# Shaping a minibinder against dynactin subunit 6

The surface our binder covers is a patch of short strands and loops, where hydrophobic side chains lie among charged and polar ones. It belongs to dynactin subunit 6 from the fungal order Hypocreales, and the binder is a 66-residue miniprotein.

Target sequence: MSSKRHSILPAIDRSGPRPPVHFSSTLTISDNAILQGTHSITMQTETVIHPRSRFESNYGSILIGRRCLVHERTHMGARPADPTAKPGGIVLADYVTIEAGSTIEAGGTEIGEGTIIQAGTIVGSGAKIGKVNNVLYKL

Starting binder: MSLFQSKSPAAREARRYARRQRRRYIREHGRPPSNYFEEEFEADDGTLYDIYFTNGRKFVLRQVPQ

The two are predicted to dock like this:
């Protein structure tokens, strides 16, 4: 079990709950990557996560497949703009590239194997983009 | 891995702390952490970090307040 320190702040614990994480032993992740939310965040073999990428699991779990590239200033699992979006997280299949500044909305969004999401793109809630395969993940 | 490690004083504190905690674990148990384990660290400037140890690796990530 975690040996978490109790906050020494006098009135309010400002740290929120951390998402459960499942990191591959071969993951490369920036110390300035941002993990938020309460659902699990899984990042599989040989994936590379760049600085200032944000992973938000409040709306559902996040699964990042093998050998993905997630670039700077991306937002994974963003709050859906559509208030009627179905609940759910995001799944990136293997070999997916999310180029800088792109946003992937939550809501059961799936990005298929080998897809490149070009810089500054917003992928809307529940989109099924590219070749969507069964996703295998390893820790 | 300089491309993925912040050079800020707070980040350096967190990495130093993570190294010390890993060494302490090895000293006490005779081997690196082989199970998943996580710890929260607060740098002098108040920046919070999550520190994860698994299979002989350590990961230091900046925490964002919720």
């Amino acid at each position: 079990m975690s040996s978490k320190r109790h906050s020494i702040l006098p009135a309010i614990d400002r740290s929120g709950p951390r998402p459960p994480v499942h990191f591959s032993s071969t993951l490369t992740i920036s110390d300035n990557a941002i993990l938020q939310g309460t659902h699990s965040i899984t990042m599989q073999t040989e994936t590379v996560i760049h600085p200032r990428s944000r992973f938000e699991s409040n709306y559902g779990s996040i699964l990042i497949g093998r050998r993905c590239l997630v670039h700077e200033r991306t937002h994974m699992g963003a709050r859906p703009a559509d208030p009627t979006a179905k609940p759910g997280g995001i799944v990136l299949a293997d070999y997916v590239t999310i180029e800088a500044g792109s946003t992937i909305e939550a809501g059961g969004t799936e990005i298929g194997e080998g897809t490149i999401i070009q810089a500054g793109t917003i992928v809307g809630s529940g989109a099924k983009i590219g070749k969507v395969n069964n996703v295998l993940y390893k820790l | 891995m300089s491309l993925f490690q912040s050079k800020s004083p707070a980040a350096r504190e967190a990495r130093r702390y993570a190294r010390r905690q890993r060494r302490r674990y090895i000293r006490e148990h005779g081997r690196p952490p082989s199970n998943y384990f996580e710890e929260e660290f607060e740098a002098d400037d108040g920046t919070l970090y999550d520190i994860y140890f698994t299979n002989g690796r350590k990961f230091v990530l900046r925490q964002v307040p919720q």

Everything we say about binding comes from computed structures, and none of it has been measured.

At the start, the binder's N-terminal loop lies near target D31, while its strands face the target from R18 to L35. Each variant is compared with the parent sequence, meaning the best design so far. Mutations are always in the binder.

## F37Y and K58P

We begin with two loop residues, F37 and K58, neither in steady contact with the target. With tyrosine and proline in their places, predicted affinity increases, and this becomes the parent sequence.

The binder shifts, Y37 grazes target I12, and binder T54 gains a hydrogen bond to the backbone of target F23. P58 stays out of contact. Proline may stiffen its loop, but we cannot divide the credit.

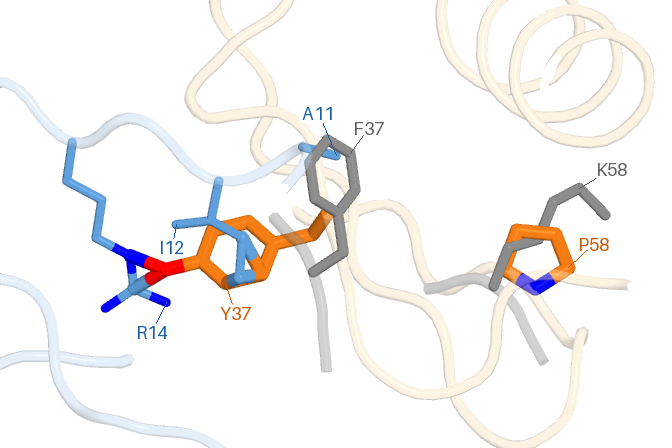
F37Y and K58P with target A11, I12 and R14, showing old side chains in gray, new ones in orange and target residues in blue. Dashes in these pictures mark polar contacts in a single prediction; a bond that most other predictions lack is treated as absent in the text.

## A11N and Q66E

Binder A11, in the helix, only brushes target D31, and the terminal Q66 is just as lightly in touch with target Q36. The pair A11N and Q66E ranks lower, so we keep the parent sequence.

Yet N11 hydrogen-bonds to target D31, binder Q5 gains a bond to the backbone of target I29, and E66 still skims target Q36. These contacts do not explain the decline.

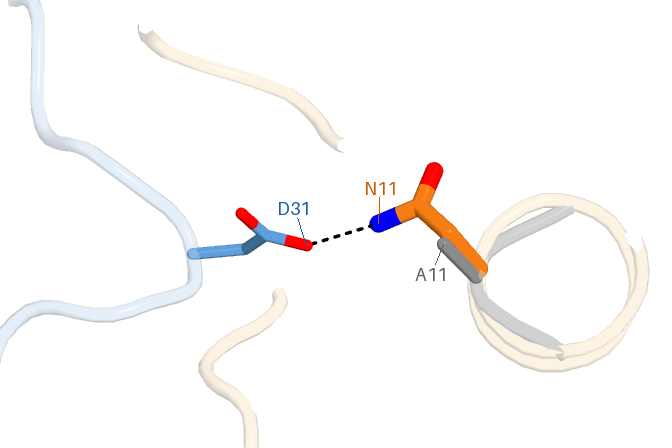
A11N with target D31.

## F4I and R62Q

Binder F4 rests against target T28, S30, V48, I49 and H50. Both F4 and the third-strand residue R62 make backbone hydrogen bonds with target D31. With F4I and R62Q, predicted affinity decreases sharply.

No reliable binding arrangement emerges. Isoleucine is smaller and branches near the backbone, so it may fail to cover the ring's footprint, although R62Q could contribute.

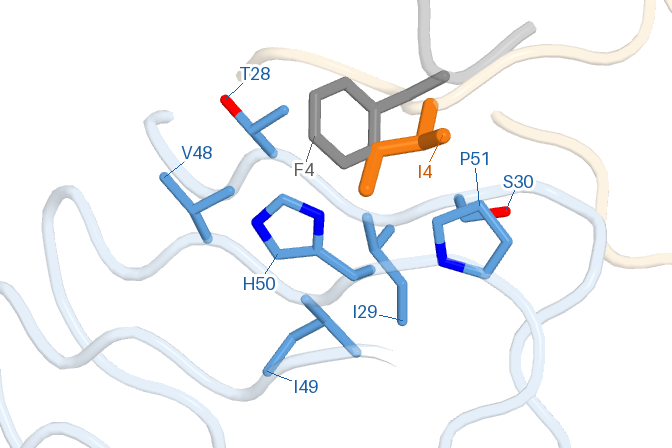
F4I with target T28, S30 and V48 through P51.

## R15W and E28M

In the helix, R15 now only grazes target D31, and E28 brushes target I8. Changing them to tryptophan and methionine leaves the ranking about level, and the parent sequence stays.

In a shifted pose, W15 hydrogen-bonds to target D31 and M28 has no lasting contact. Binder S6 bonds to target D31 and N32, and binder N55 meets target S25. Extra contacts, then, need not raise predicted affinity.

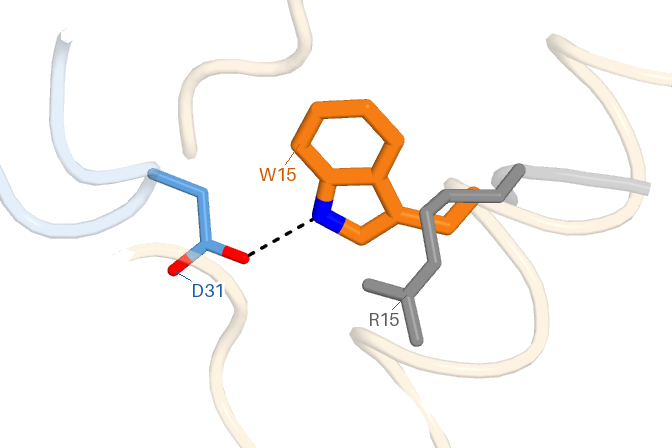
R15W with target D31.

## A11N and T54W

We return to A11, at the fringe of target D31, alongside T54, a loop residue that touches target F23 and S25 and bonds to the F23 backbone. Together, A11N and T54W are predicted to weaken binding greatly.

The binder cannot be placed with confidence. A11N cost less in its earlier pairing, which casts suspicion on tryptophan: it lacks threonine's hydroxyl and may be too bulky here.

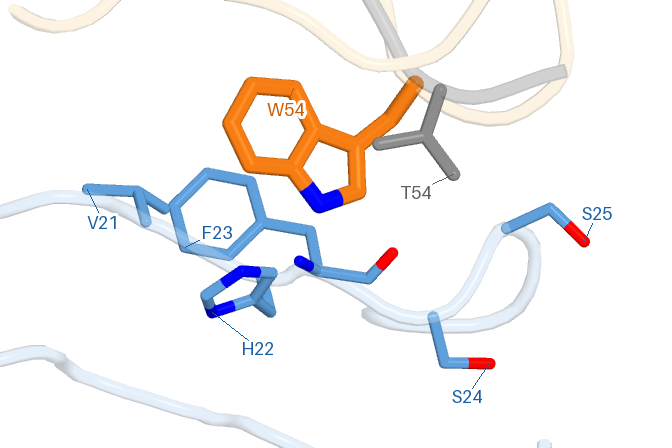
T54W with target V21 through S25.

## E28L and L61H

E28 has only its glancing contact with target I8, whereas L61, on the third strand, lies against target F23, I29 and L35. The variant carrying E28L and L61H ranks far lower.

Its position on the target is uncertain. Since position 28 accepted methionine earlier, the likelier problem is a polar histidine ring among hydrophobic neighbors.

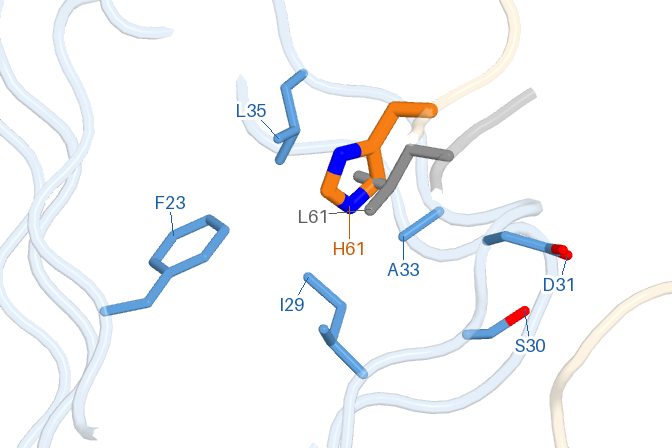
L61H with target F23, I29, A33 and L35.

## E39Y and D50R

On the binder's first strand, E39 touches target S15; on its second, D50 forms a salt bridge with target R18. Introduce E39Y and D50R, and predicted affinity falls steeply.

There is no dependable complex to inspect. Putting a positive charge opposite target R18 plausibly turns attraction into repulsion, though the tyrosine may also matter.

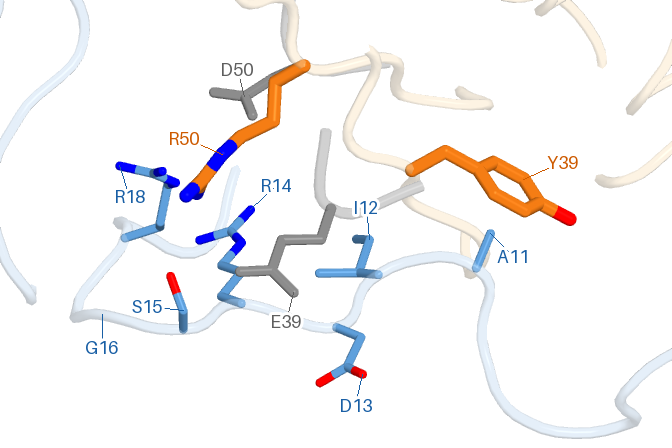
E39Y and D50R with target A11 through G16 and R18.

## E39D and R62Y

Here E39, beside target S15, is shortened to aspartate, and R62, whose backbone pairs with target D31, becomes tyrosine. This combination is predicted to weaken binding, and we set it aside.

D39 now touches target L9, and binder E40 gains a salt bridge with target R5. Y62 keeps the backbone bond and leans on target N32. Losing a positive charge near target D31 might hurt, but the contacts offer no clear cause.

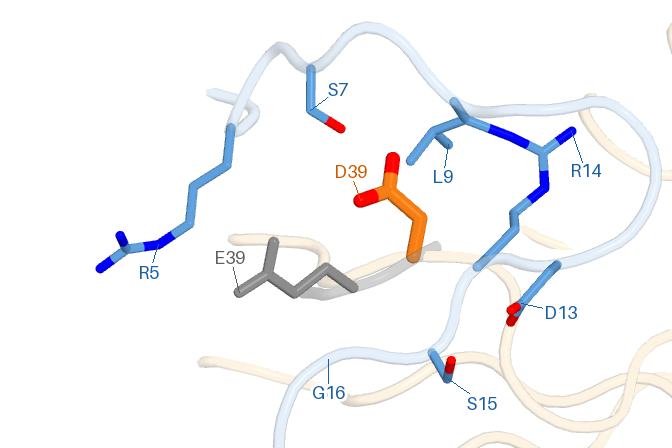
E39D with target R5, L9 and S15.

## E38S and N55G

E38, on the first strand, has no steady partner in the parent sequence, and the loop residue N55 just skims target S25. With E38S and N55G the design ranks higher, and we carry both forward.

S38 touches and hydrogen-bonds to target R18, while G55 makes no steady contact. As the pose moves, binder Y36 reaches target P20, and binder Y52 reaches target R18 and L35. Binder T54 loses its bond to target F23, and binder L61 leaves target I29. Smaller residues may let the sheet settle more favorably, though neither mutation is tested alone.

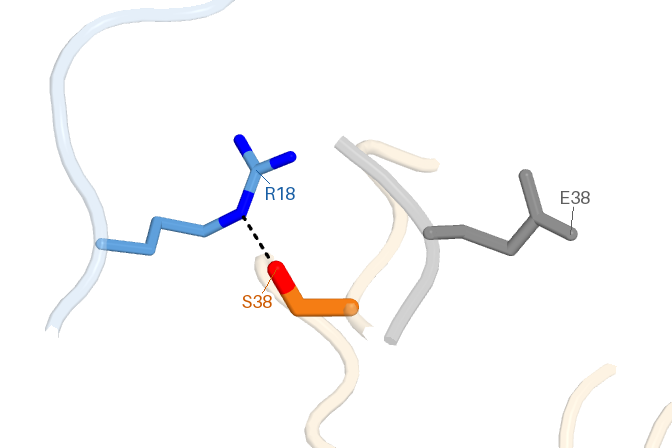
E38S with target R18.

## N35D and Y36P

Binder N35 touches target H22 and pairs its backbone with target V21, while its loop neighbor Y36 sits against target P20. After N35D and Y36P, predicted affinity is essentially unchanged, so neither is kept.

The binder repositions, with P36 touching target P20 and H22, and binder T54 reaching target V21. D35 has no stable contact. Gains and losses may simply cancel.

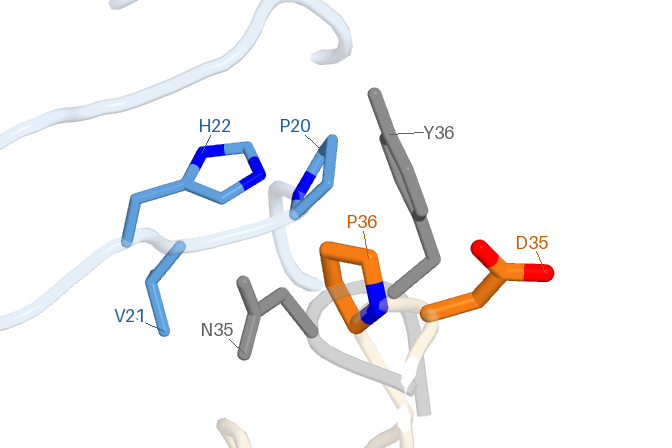
N35D and Y36P with target P20, V21 and H22.

## F59K and R62I

Both of these positions are on the third strand, where F59 covers target F23, L27 and I29, and R62 has its backbone bond with target D31. F59K with R62I ranks much lower.

K59 still touches target F23 and I29 and bonds to the backbone of target L27, but binder R57 loses its own bond there. I62 keeps the backbone pairing and rests against target D31. A charged, flexible lysine is probably a poor substitute for a ring on this hydrophobic patch, and removing R62 may add to the cost.

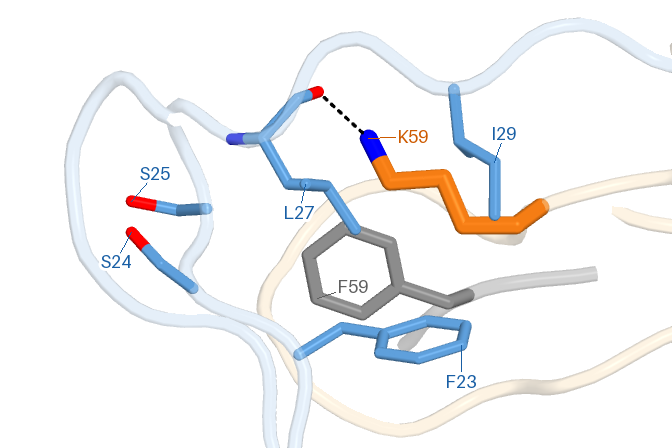
F59K with target F23, L27 and I29.

## Y52T and R57M

Y52, on the second strand, spans target R18, V21 and L35. The loop residue R57 hydrogen-bonds to the backbone of target S25 and L27. Replacing them with threonine and methionine is predicted to weaken binding severely.

No convincing pose is found. Threonine lacks the ring's reach, and methionine's side chain cannot donate hydrogen bonds, so either loss could be responsible.

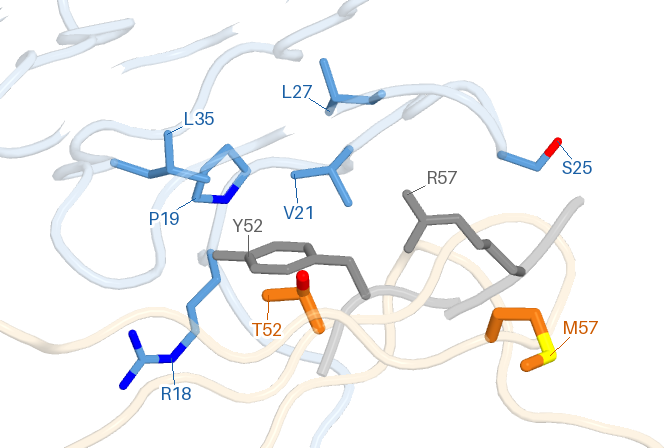
Y52T and R57M with target R18, V21, S25, L27 and L35.

## R20Q and Y52W

R20, in the helix, has no regular contact with the target, and Y52 again lies across target R18, V21 and L35. R20Q with Y52W ranks about the same as the parent sequence, which we retain.

Q20 remains out of contact. The pose shifts, but W52 keeps tyrosine's partners and adds a hydrogen bond to the backbone of target P19. Either large aromatic side chain seems to serve here.

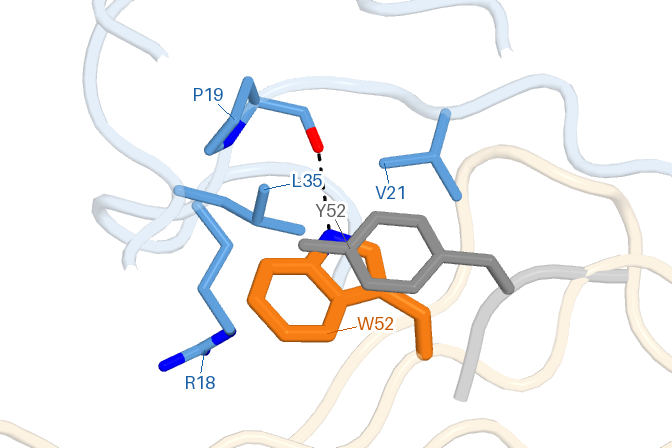
Y52W with target R18, P19, V21 and L35.

## Q5S and S6Y

In the N-terminal loop, Q5 lightly touches target D31, and S6 bonds to it through the binder's backbone. Q5S and S6Y bring a large decrease in predicted affinity.

The binder's placement becomes unreliable. Tyrosine may crowd this loop and disturb neighboring F4, but we cannot exclude an effect of Q5S.

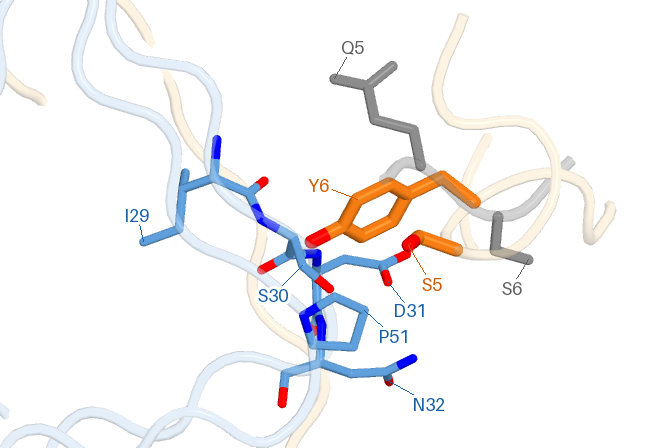
Q5S and S6Y with target I29 through N32 and P51.

## S8T and N35D

Loop residue S8 has no steady target partner, while N35 touches target H22 and shares a backbone bond with target V21. S8T with N35D is predicted to strengthen binding, giving us a new parent sequence.

T8 stays out of contact. In the shifted pose, D35 gives up the backbone bond but touches and hydrogen-bonds to target H22, a suitable partner for a carboxylate. Binder S6 adds a bond to target D31, and binder T54 meets target V21. N35D brought no gain alongside Y36P, so any benefit from it appears to depend on context.

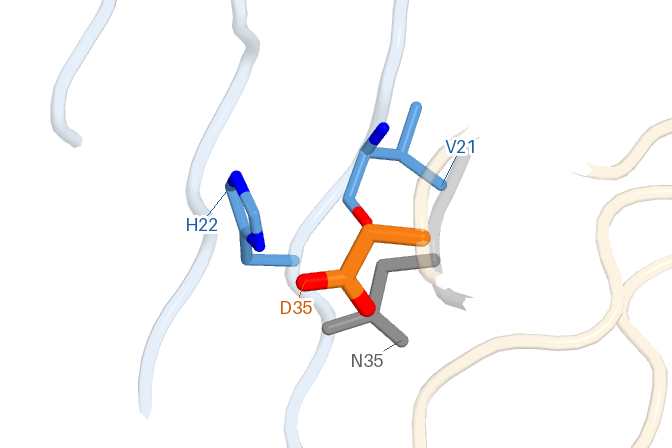
N35D with target V21 and H22.

## L3D and L61M

Near the N-terminus, L3 skims target S30 and P51, and L61 now lies against target A33 and L35. The variant with L3D and L61M ranks far below the parent sequence.

It has no trustworthy pose. Aspartate may be unwelcome near target D31, or flexible methionine may fit less well than leucine; the pair leaves this open.

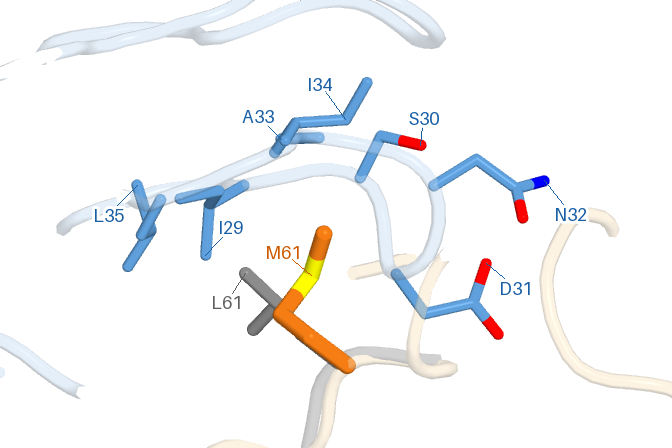
L61M with target I29, A33 and L35.

## R57Y and F59E

R57 bonds to the backbone of target S25 and L27, and F59 covers target F23, L27 and I29. With tyrosine at 57 and glutamate at 59, predicted affinity decreases dramatically.

The modelling settles on no clear arrangement. Tyrosine probably cannot reproduce arginine's bonds, and glutamate, like lysine before it, brings charge to a hydrophobic patch.

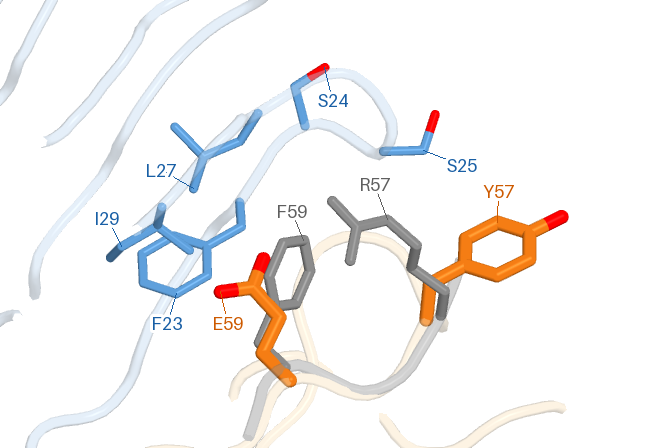
R57Y and F59E with target F23, S25, L27 and I29.

## What this target wants from a binder

The best design carries S8T, N35D, F37Y, E38S, N55G and K58P. It ranks far higher than the start, and its interface is predicted with confidence.

Final binder: MSLFQSKTPAAREARRYARRQRRRYIREHGRPPSDYYSEEFEADDGTLYDIYFTGGRPFVLRQVPQ

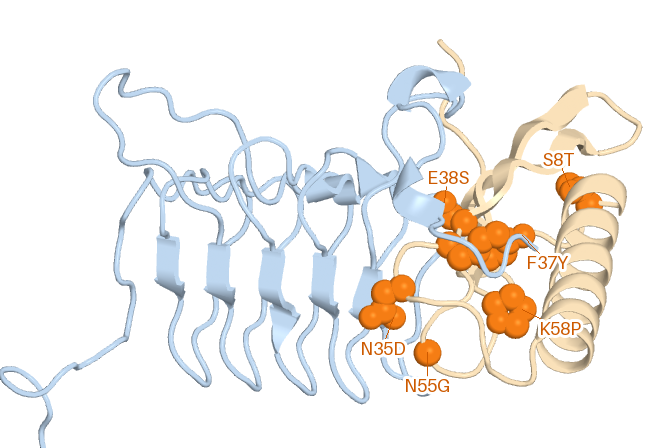
The final complex, with the target in pale blue, the binder in pale orange and side chains that differ from the start as orange spheres.

Because mutations came in pairs, the preference at any single position is an inference. The predictions favor keeping a hydrophobic framework on the binder: F4 against target T28, S30 and V48 through H50; F59 over target F23, L27 and I29; and L61 against target A33 and L35. Position 52 suits tyrosine or tryptophan across target R18, V21 and L35.

Around this framework, they favor specific polar partners. Binder D50 and S38 engage target R18, binder D35 meets target H22, and binder R57 bonds to the backbone of target S25 and L27. Small binder residues suit the close approaches, with S6 at target D31, and T54 and G55 bonding to the backbone of target V21 and S25, respectively. The backbones of binder F4 and R62 both hold target D31, and no variant replacing R62 matches its parent sequence.

The predictions argue against charge at binder position 59, a positive residue at 50, bulky rings at 6 or 54, smaller side chains at 4 or 52, and replacing R57 or L61. They also caution against choosing a mutation merely because it adds a hydrogen bond, since several variants gain one without ranking higher.